How can a small protein grip a surface made mostly of β-strands, where acidic and basic side chains mingle with hydrophobic ones? Burying a charge costs water, and placing a nonpolar group takes room. That is the problem posed by this site on elongation factor 1-beta from candidate division MSBL1.

Target sequence: MSEVAVTLQIMPDGTEIDLDKLEEKVKKAIEVESLKREPVAFGLESLRVITVIPDASGGTDKIEEKILAIDGVQNVKVTDVRRLL

Starting design, a 92-residue minibinder: GPFPLAEYRVVAADVIRDEDGEPEVVLLTLRPIADPDKIVRLVVADPGDPDWRQPSNRSLDDEGLDALLEQAEDFPPEARAMAERYVAAARQ

The predicted pose of the binder on its target:
């Protein structure tokens, strides 16, 4: 079965967003292999998330849409896409 | 408890990169020795970047680190180097 590893950067709306709760919502929306918090500005952190999806899923659009639908998410960016062997 | 890597065979080791194209983590694809039809994945991150977390505790103890090194001899060169660095740092 061919799969793809996708790395996402998730930007919260602002510093008031509870990142613990945001991480919980992300884990419910997509499968998470690993995540970390990354400082992006004073007081503001983004989430970097590694997820694995089937190659036949037709790209990253669906996981991006799922993430953007989460309350408190300003933006999502795909930073790495890698076919797994 | 620690992830029991010695009970798994690593069937692939893929380097995941940051936005600058630099290596960031290795994603291991594993098959349990007892149930080789299943697939499990494990992220091996630089110990100097402790912020990478997994949904469950997947740290490696000495047995797991030994199992990683033994199997890393078969990894692609960059993934092998990252795994060796991870083990060396974890044992400092």
């Amino acid at each position: 079965m061919s799969e793809v590893a996708v790395t996402l950067q998730i930007m919260p709306d602002g510093t008031e967003i509870d990142l613990d709760k945001l991480e919980e919502k992300v884990k419910k929306a997509i499968e998470v292999e690993s995540l970390k918090r990354e400082p992006v500005a004073f007081g503001l952190e983004s989430l970097r998330v590694i997820t694995v999806i089937p190659d036949a899923s037709g790209g990253t659009d669906k996981i991006e849409e799922k993430i953007l639908a989460i309350d408190g998410v300003q933006n999502v960016k795909v930073t790495d896409v890698r076919r797994l062997l | 408890g620690p992830f029991p890597l010695a009970e798994y065979r690593v069937v692939a080791a893929d380097v995941i990169r940051d936005e600058d194209g630099e290596p960031e983590v290795v994603l291991l694809t594993l098959r349990p020795i007892a149930d080789p039809d299943k697939i499990v994945r494990l992220v091996v991150a630089d110990p100097g970047d402790p912020d990478w977390r997994q949904p469950s505790n997947r740290s490696l103890d000495d047995e797991g680190l030994d199992a990683l090194l033994e199997q890393a001899e078969d990894f692609p060169p960059e993934a092998r180097a990252m795994a060796e660095r991870y083990v060396a740092a974890a044992r400092q």

All structures and outcomes here are computed, and none has been confirmed by experiment. Each candidate makes one change to the binder and is compared with the working design, the best so far.

## Candidate 1: L27→W

Binder L27, on the second strand, packs against target L84. What does L27→W do to affinity?

Prediction: It reduces it greatly. The variant has no reliable pose on the target, probably because the indole is too bulky for the space beside L84. Leucine stays.

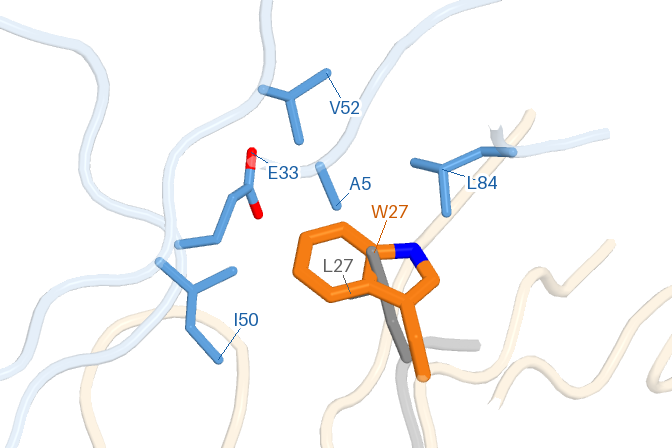
L27→W near target A5, I50, V52 and L84, with the old side chain gray, the new one orange and target residues blue. In every panel, a dashed line is a polar contact in that particular model; a bond that most other predictions lack is treated as absent in the text.

## Candidate 2: E19→A

Binder loop residue E19 forms a salt bridge with target K77 and rests on T79. Would you expect E19→A to destabilise the complex?

Prediction: No, stability likely stays about the same. Alanine keeps the T79 contact without the bridge, suggesting that this ion pair is worth little more than the water it displaces. The working design keeps E19.

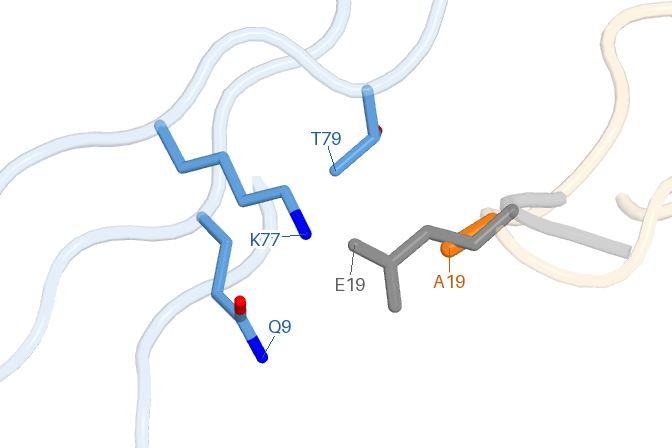
E19→A with target Q9, K77 and T79.

## Candidate 3: I16→V

On the binder's first strand, I16 lies against target I50. How does I16→V affect affinity?

Prediction: It leaves it essentially unchanged. Valine only grazes target T7, I50, D80 and R82, but a smaller branched, nonpolar side chain apparently suffices. With nothing gained, isoleucine remains.

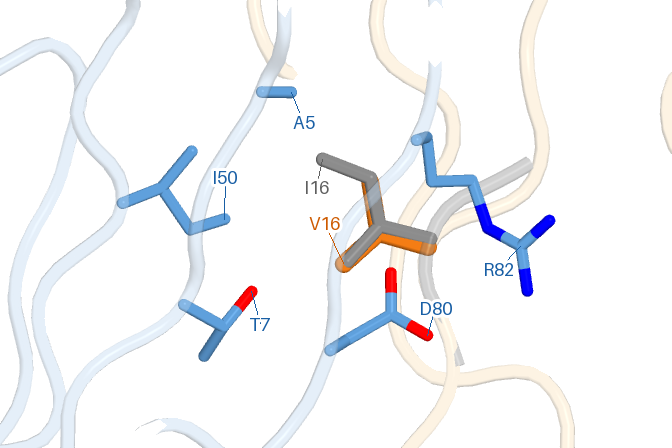
I16→V among target A5, T7, I50, D80 and R82.

## Candidate 4: P55→L

Binder P55 sits in a loop, against target V32 and E33. Is P55→L favourable for binding?

Prediction: It is neutral. Leucine reaches target K27 instead, perhaps trading one modest contact for another. The change is not kept.

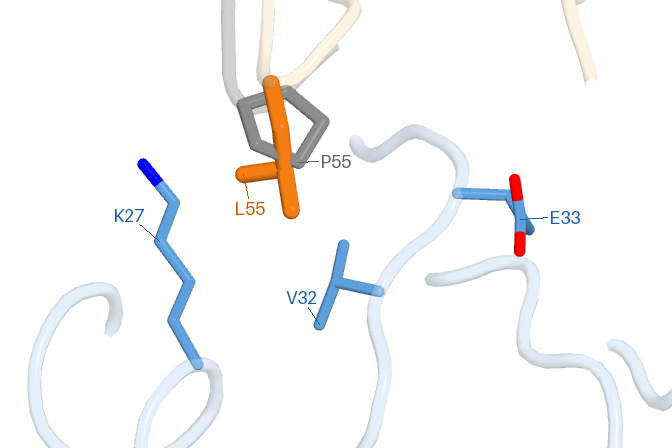
P55→L with target K27, V32 and E33.

## Candidate 5: D51→N

In the same binder loop, D51 packs against target K36. Would D51→N loosen the binder's hold?

Prediction: No, it tightens it. Asparagine still lies on K36, while binder I16 loses contact with target I50. The contacts do not explain the gain, though the aspartate had no salt bridge here, and a neutral amide may be cheaper to bury. N51 enters the working design.

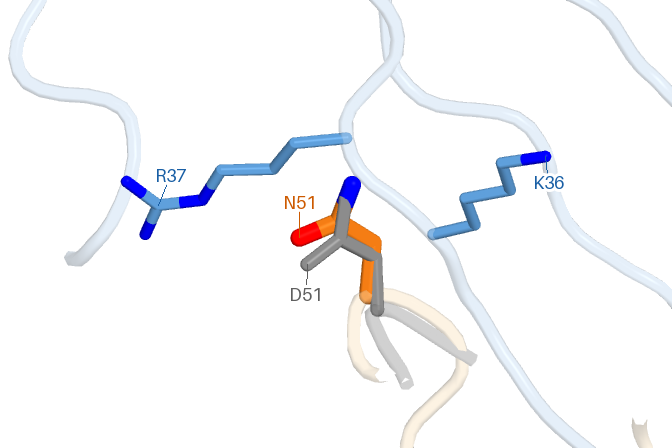
D51→N beside target K36 and R37.

## Candidate 6: R53→M

Binder loop residue R53 bridges to target E23, packs on L35 and lies near the like-charged R37. Its backbone hydrogen-bonds to S34 and L35. What affinity change is expected for R53→M?

Prediction: A decrease. Methionine keeps both backbone bonds but gives up the salt bridge and the L35 packing. These seem to outweigh relief from R37 and new packing elsewhere, of binder I16 on target I50 and binder R41 on target E33. Arginine stays.

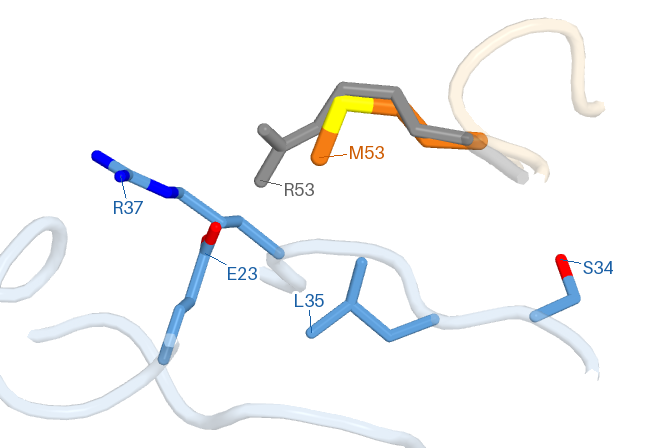
R53→M with target E23, S34, L35 and R37.

## Candidate 7: I16→D

In the working design, binder I16 now leans on target R82. What does I16→D do to affinity?

Prediction: It reduces it sharply, leaving no dependable pose. Although aspartate might pair with R82, it would also put a charge near target I50 and the acidic D80. Since valine is tolerated, the position probably needs nonpolar character more than exact size. I16 is retained.

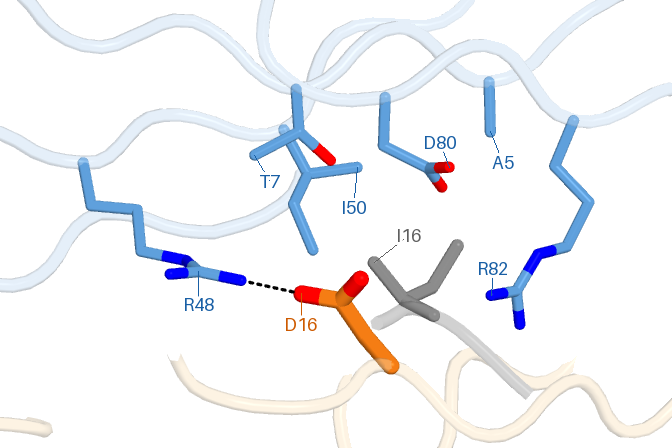
I16→D among target T7, R48, I50, D80 and R82.

## Candidate 8: A12→Y

Binder A12, on the first strand, just brushes target L85. Would you expect A12→Y to destabilise the complex?

Prediction: Yes, the complex is likely destabilised. Tyrosine does pack on L85, so the contacts leave the loss unexplained; accommodating the ring may cost more than it returns. Alanine stays.

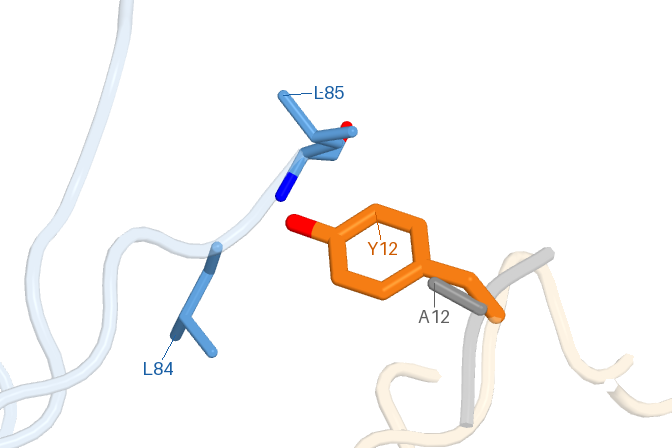
A12→Y beside target L84 and L85.

## Candidate 9: P55→A

Binder P55 still rests on target V32 and E33. How does P55→A affect affinity?

Prediction: It leaves it about the same. Alanine makes no lasting target contact, but the interface shifts. Binder N51 gains a backbone hydrogen bond with target R37, R53 bridges to target D20, I16 regains target I50, and R17 leaves the like-charged target R82. Meanwhile, the binder's E19 loses target K77 and its W52 loses I50. Gains and losses may cancel, and proline remains.

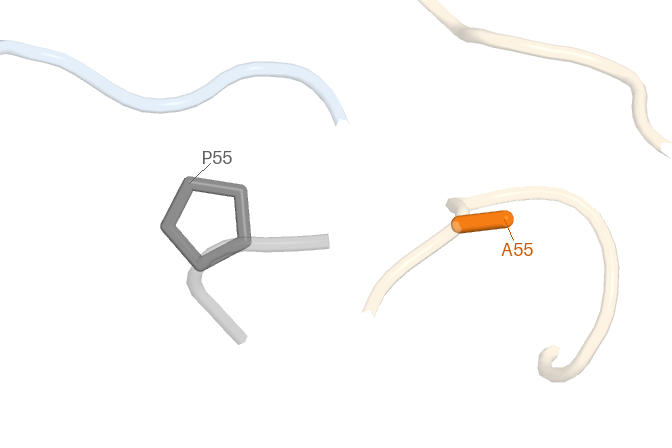
P55→A, with the old binder laid onto the new pose and no target residue close enough to draw.

## Candidate 10: V15→W

Binder V15, on the first strand, hydrogen-bonds through its backbone to target R82. Is V15→W favourable for binding?

Prediction: No, it is strongly unfavourable. The backbone bond survives and binder I16 regains target I50, so the contacts offer no explanation. One possibility is that tryptophan disturbs the binder's own strand packing. Valine is kept.

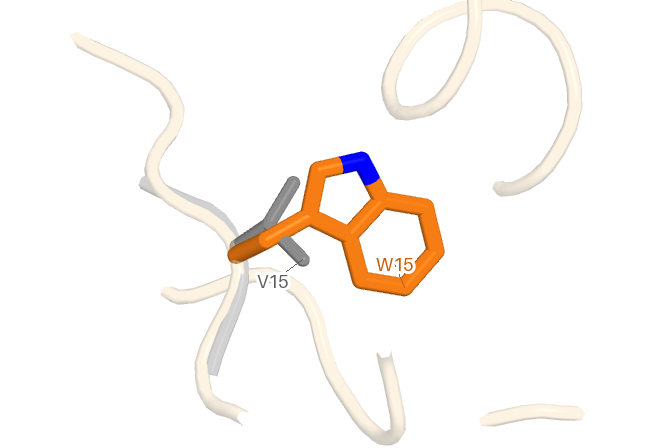
V15→W, with no target residue close enough to draw.

## Candidate 11: R41→A

On the binder's third strand, R41 forms a salt bridge with target E3 and packs against L84. Would R41→A loosen the hold?

Prediction: Yes, greatly, and no convincing pose remains. Alanine removes both the charged tip and the long stem that covers L84, and either loss could matter. R41 stays.

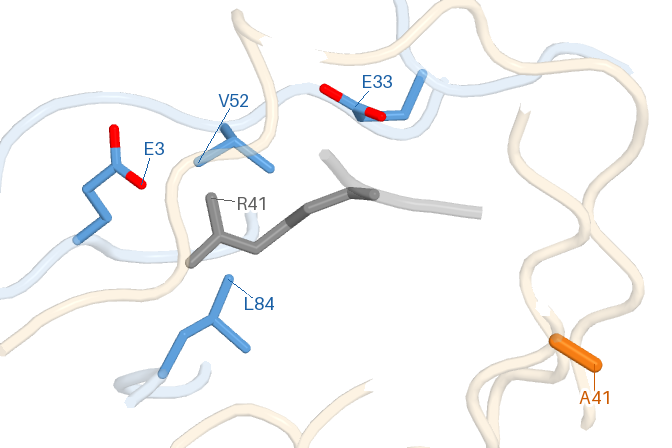
R41→A laid onto the earlier design's pose, with target E3, E33, V52 and L84.

## Candidate 12: L27→D

Binder L27 continues to lie against target L84. What affinity change is expected for L27→D?

Prediction: A large decrease, with no trustworthy pose. A carboxylate would probably lose its water here without finding a partner. Together with the tryptophan result, this suggests a spot that selects for both nonpolar character and moderate size. Leucine remains.

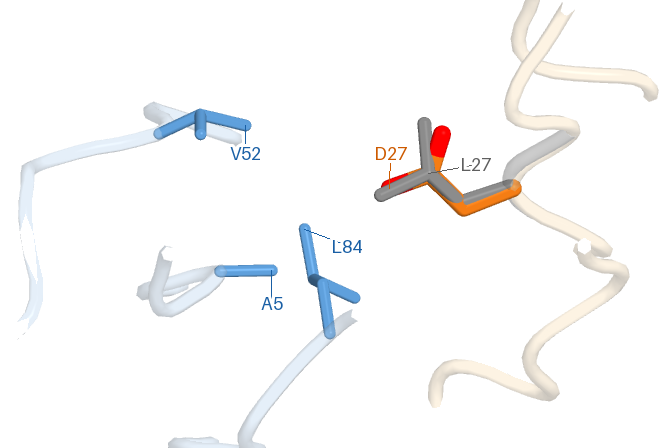
L27→D laid onto the earlier design's pose, with target A5, V52 and L84.

## Candidate 13: R41→Q

Binder R41 still links target E3 and L84. What does R41→Q do to affinity?

Prediction: It reduces it greatly, and the binder has no reliable pose. Glutamine offers some length and can donate hydrogen bonds, yet it fares as poorly as alanine. Arginine's charge, its reach or both appear necessary, and it is retained.

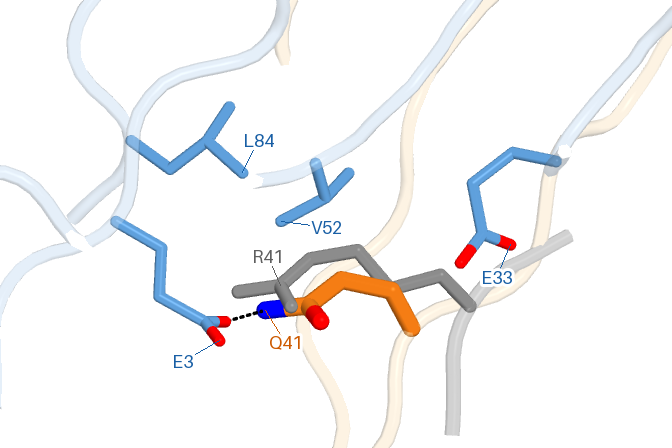
R41→Q with target E3, E33, V52 and L84.

## Candidate 14: P55→V

Binder P55 remains against target V32 and E33. Would you expect P55→V to destabilise the complex?

Prediction: No, the complex is likely stabilised. Valine has no steady target contact of its own. As with alanine, binder N51 bonds to the backbone of target R37, I16 regains target I50 and R17 leaves target R82, while E19 and W52 lose target K77 and I50, respectively. This time binder R41 also hydrogen-bonds to the backbone of target L85.

Leucine and alanine are neutral, so removing proline is not enough. Valine's β-branching may favour a loop shape that seats the binder better. V55 joins N51 in the working design.

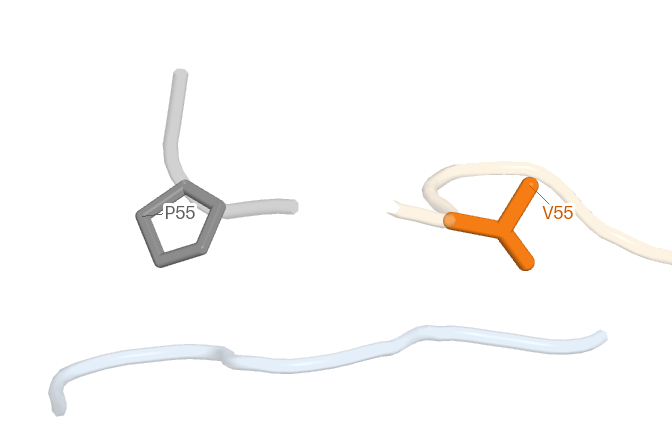
P55→V, with the old binder laid onto the new pose and no target residue close enough to draw.

## Candidate 15: R91→Q

Binder R91, on the second helix, has no persistent target contact. How does R91→Q affect affinity?

Prediction: It lowers it. Glutamine makes no contact either, but binder R41 and N51 lose their bonds to the target backbone, and R17 returns near target R82. Binder I16 shifts from target R82 to D80, and R41 gains target V52. Any effect is presumably indirect, and its route is unclear. R91 stays.

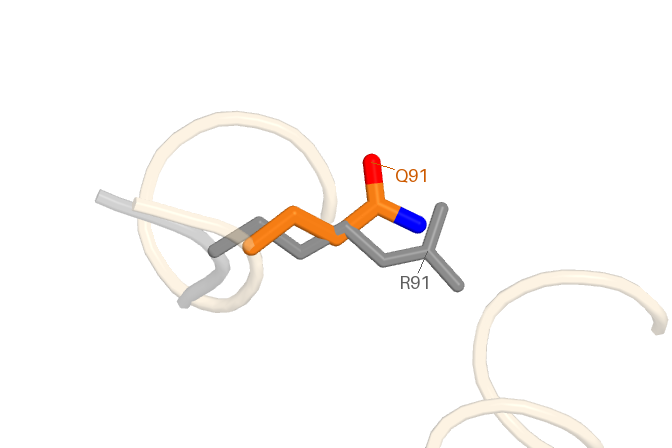
R91→Q, with the old binder laid onto the new pose and no target residue close enough to draw.

## Candidate 16: Q54→N

Binder loop residue Q54 hydrogen-bonds to target K27 and to the backbone of V32, and pairs backbone to backbone with L35. Is Q54→N favourable for binding?

Prediction: No, it is unfavourable. Asparagine loses these bonds and only skims V32, probably because it is one methylene too short. Binder R53 also loses target D20, and R41 loses target L85. Glutamine is kept.

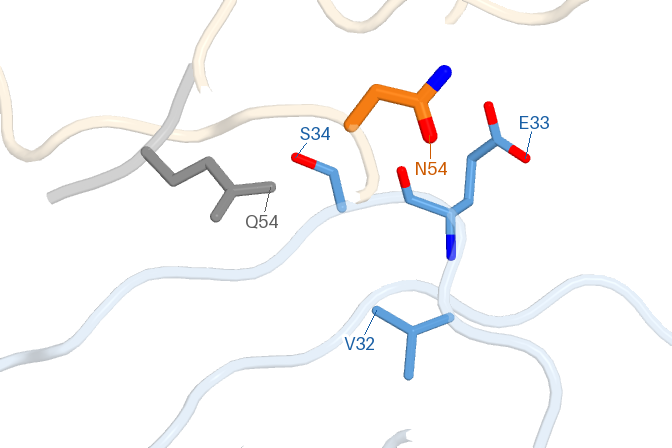
Q54→N with target V32, E33 and S34, the old binder laid onto the new pose.

## Candidate 17: D62→E

Binder D62, on the first helix, makes no steady contact with the target. Would D62→E loosen the hold?

Prediction: Yes, it loosens it. Glutamate also stays clear of the target, yet the binder's I16, R41 and R53 lose touch or packing with target I50, L85 and E23, respectively, and R17 nears target R82. How so mild a change causes this is not evident. D62 remains.

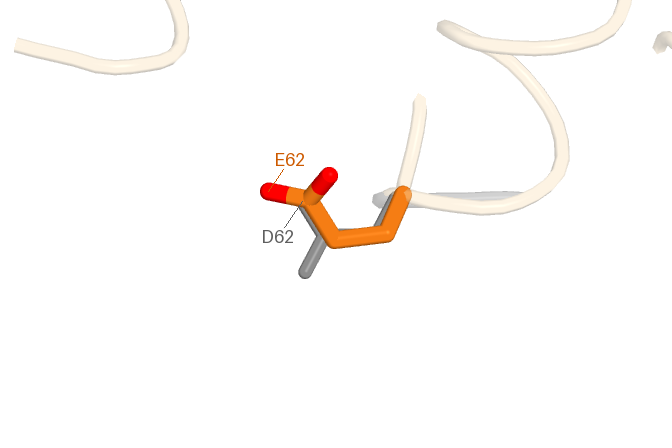
D62→E, with the old binder laid onto the new pose and no target residue close enough to draw.

## Candidate 18: D20→N

The binder's own D20 lies in a loop, without lasting target contact. What affinity change is expected for D20→N?

Prediction: A decrease. Asparagine finds no target partner either. Binder V55 gains target V32, but R53 loses its bridge to target D20 and its packing on E23. As in the previous three candidates, binder R41 loses target L85 and R17 approaches target R82, hinting that the fit is easily disturbed. Aspartate stays.

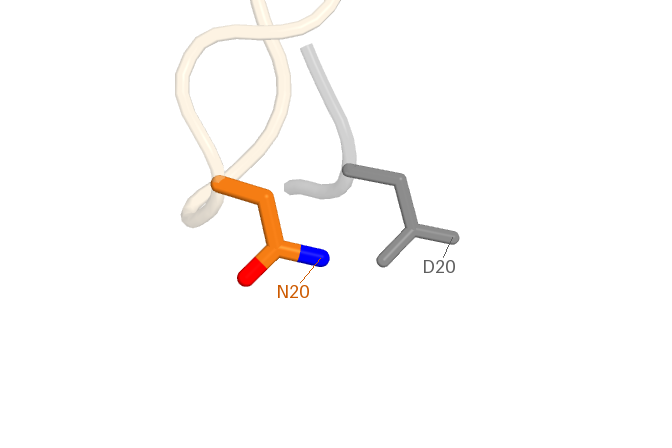
D20→N, with no target residue close enough to draw.

## What this target wants

The best design is candidate 14, carrying D51→N and P55→V. It has a confidently modelled interface and is predicted to bind far better than the start.

Final sequence: GPFPLAEYRVVAADVIRDEDGEPEVVLLTLRPIADPDKIVRLVVADPGDPNWRQVSNRSLDDEGLDALLEQAEDFPPEARAMAERYVAAARQ

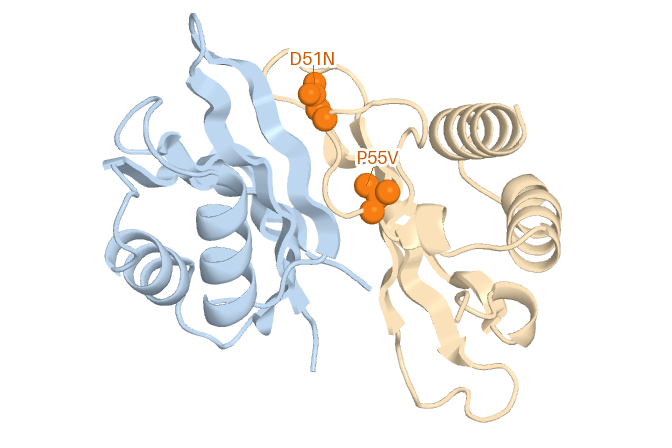
The final complex, with the target pale blue, the binder pale orange and the side chains changed from the start as orange spheres.

On the binder's strands, the predictions favour a medium-sized aliphatic residue at 27 against target L84, and arginine at 41 to reach target E3, L84 and L85. Position 16 suits a branched nonpolar side chain near target I50 and R82, with small residues at 12 and 15.

In the binder's loop, they favour asparagine at 51 against target K36, arginine at 53 facing target D20 and E23, glutamine at 54 reaching target K27 and V32, and valine at 55. Backbone hydrogen bonds tie this loop to target L35 and R37. Binder W52 covers target S34 to K36, binder E24 bridges to K36 and R48, and binder D49 bridges to K36, though none of these three is tested. The bridge from binder E19 appears dispensable.

The predictions argue against large aromatics at binder positions 12, 15 and 27, aspartate at 16 or 27, and shorter or uncharged replacements for the two interface arginines, R41 and R53. They also discourage shortening Q54, and show that even mild changes away from the interface can cost modelled affinity.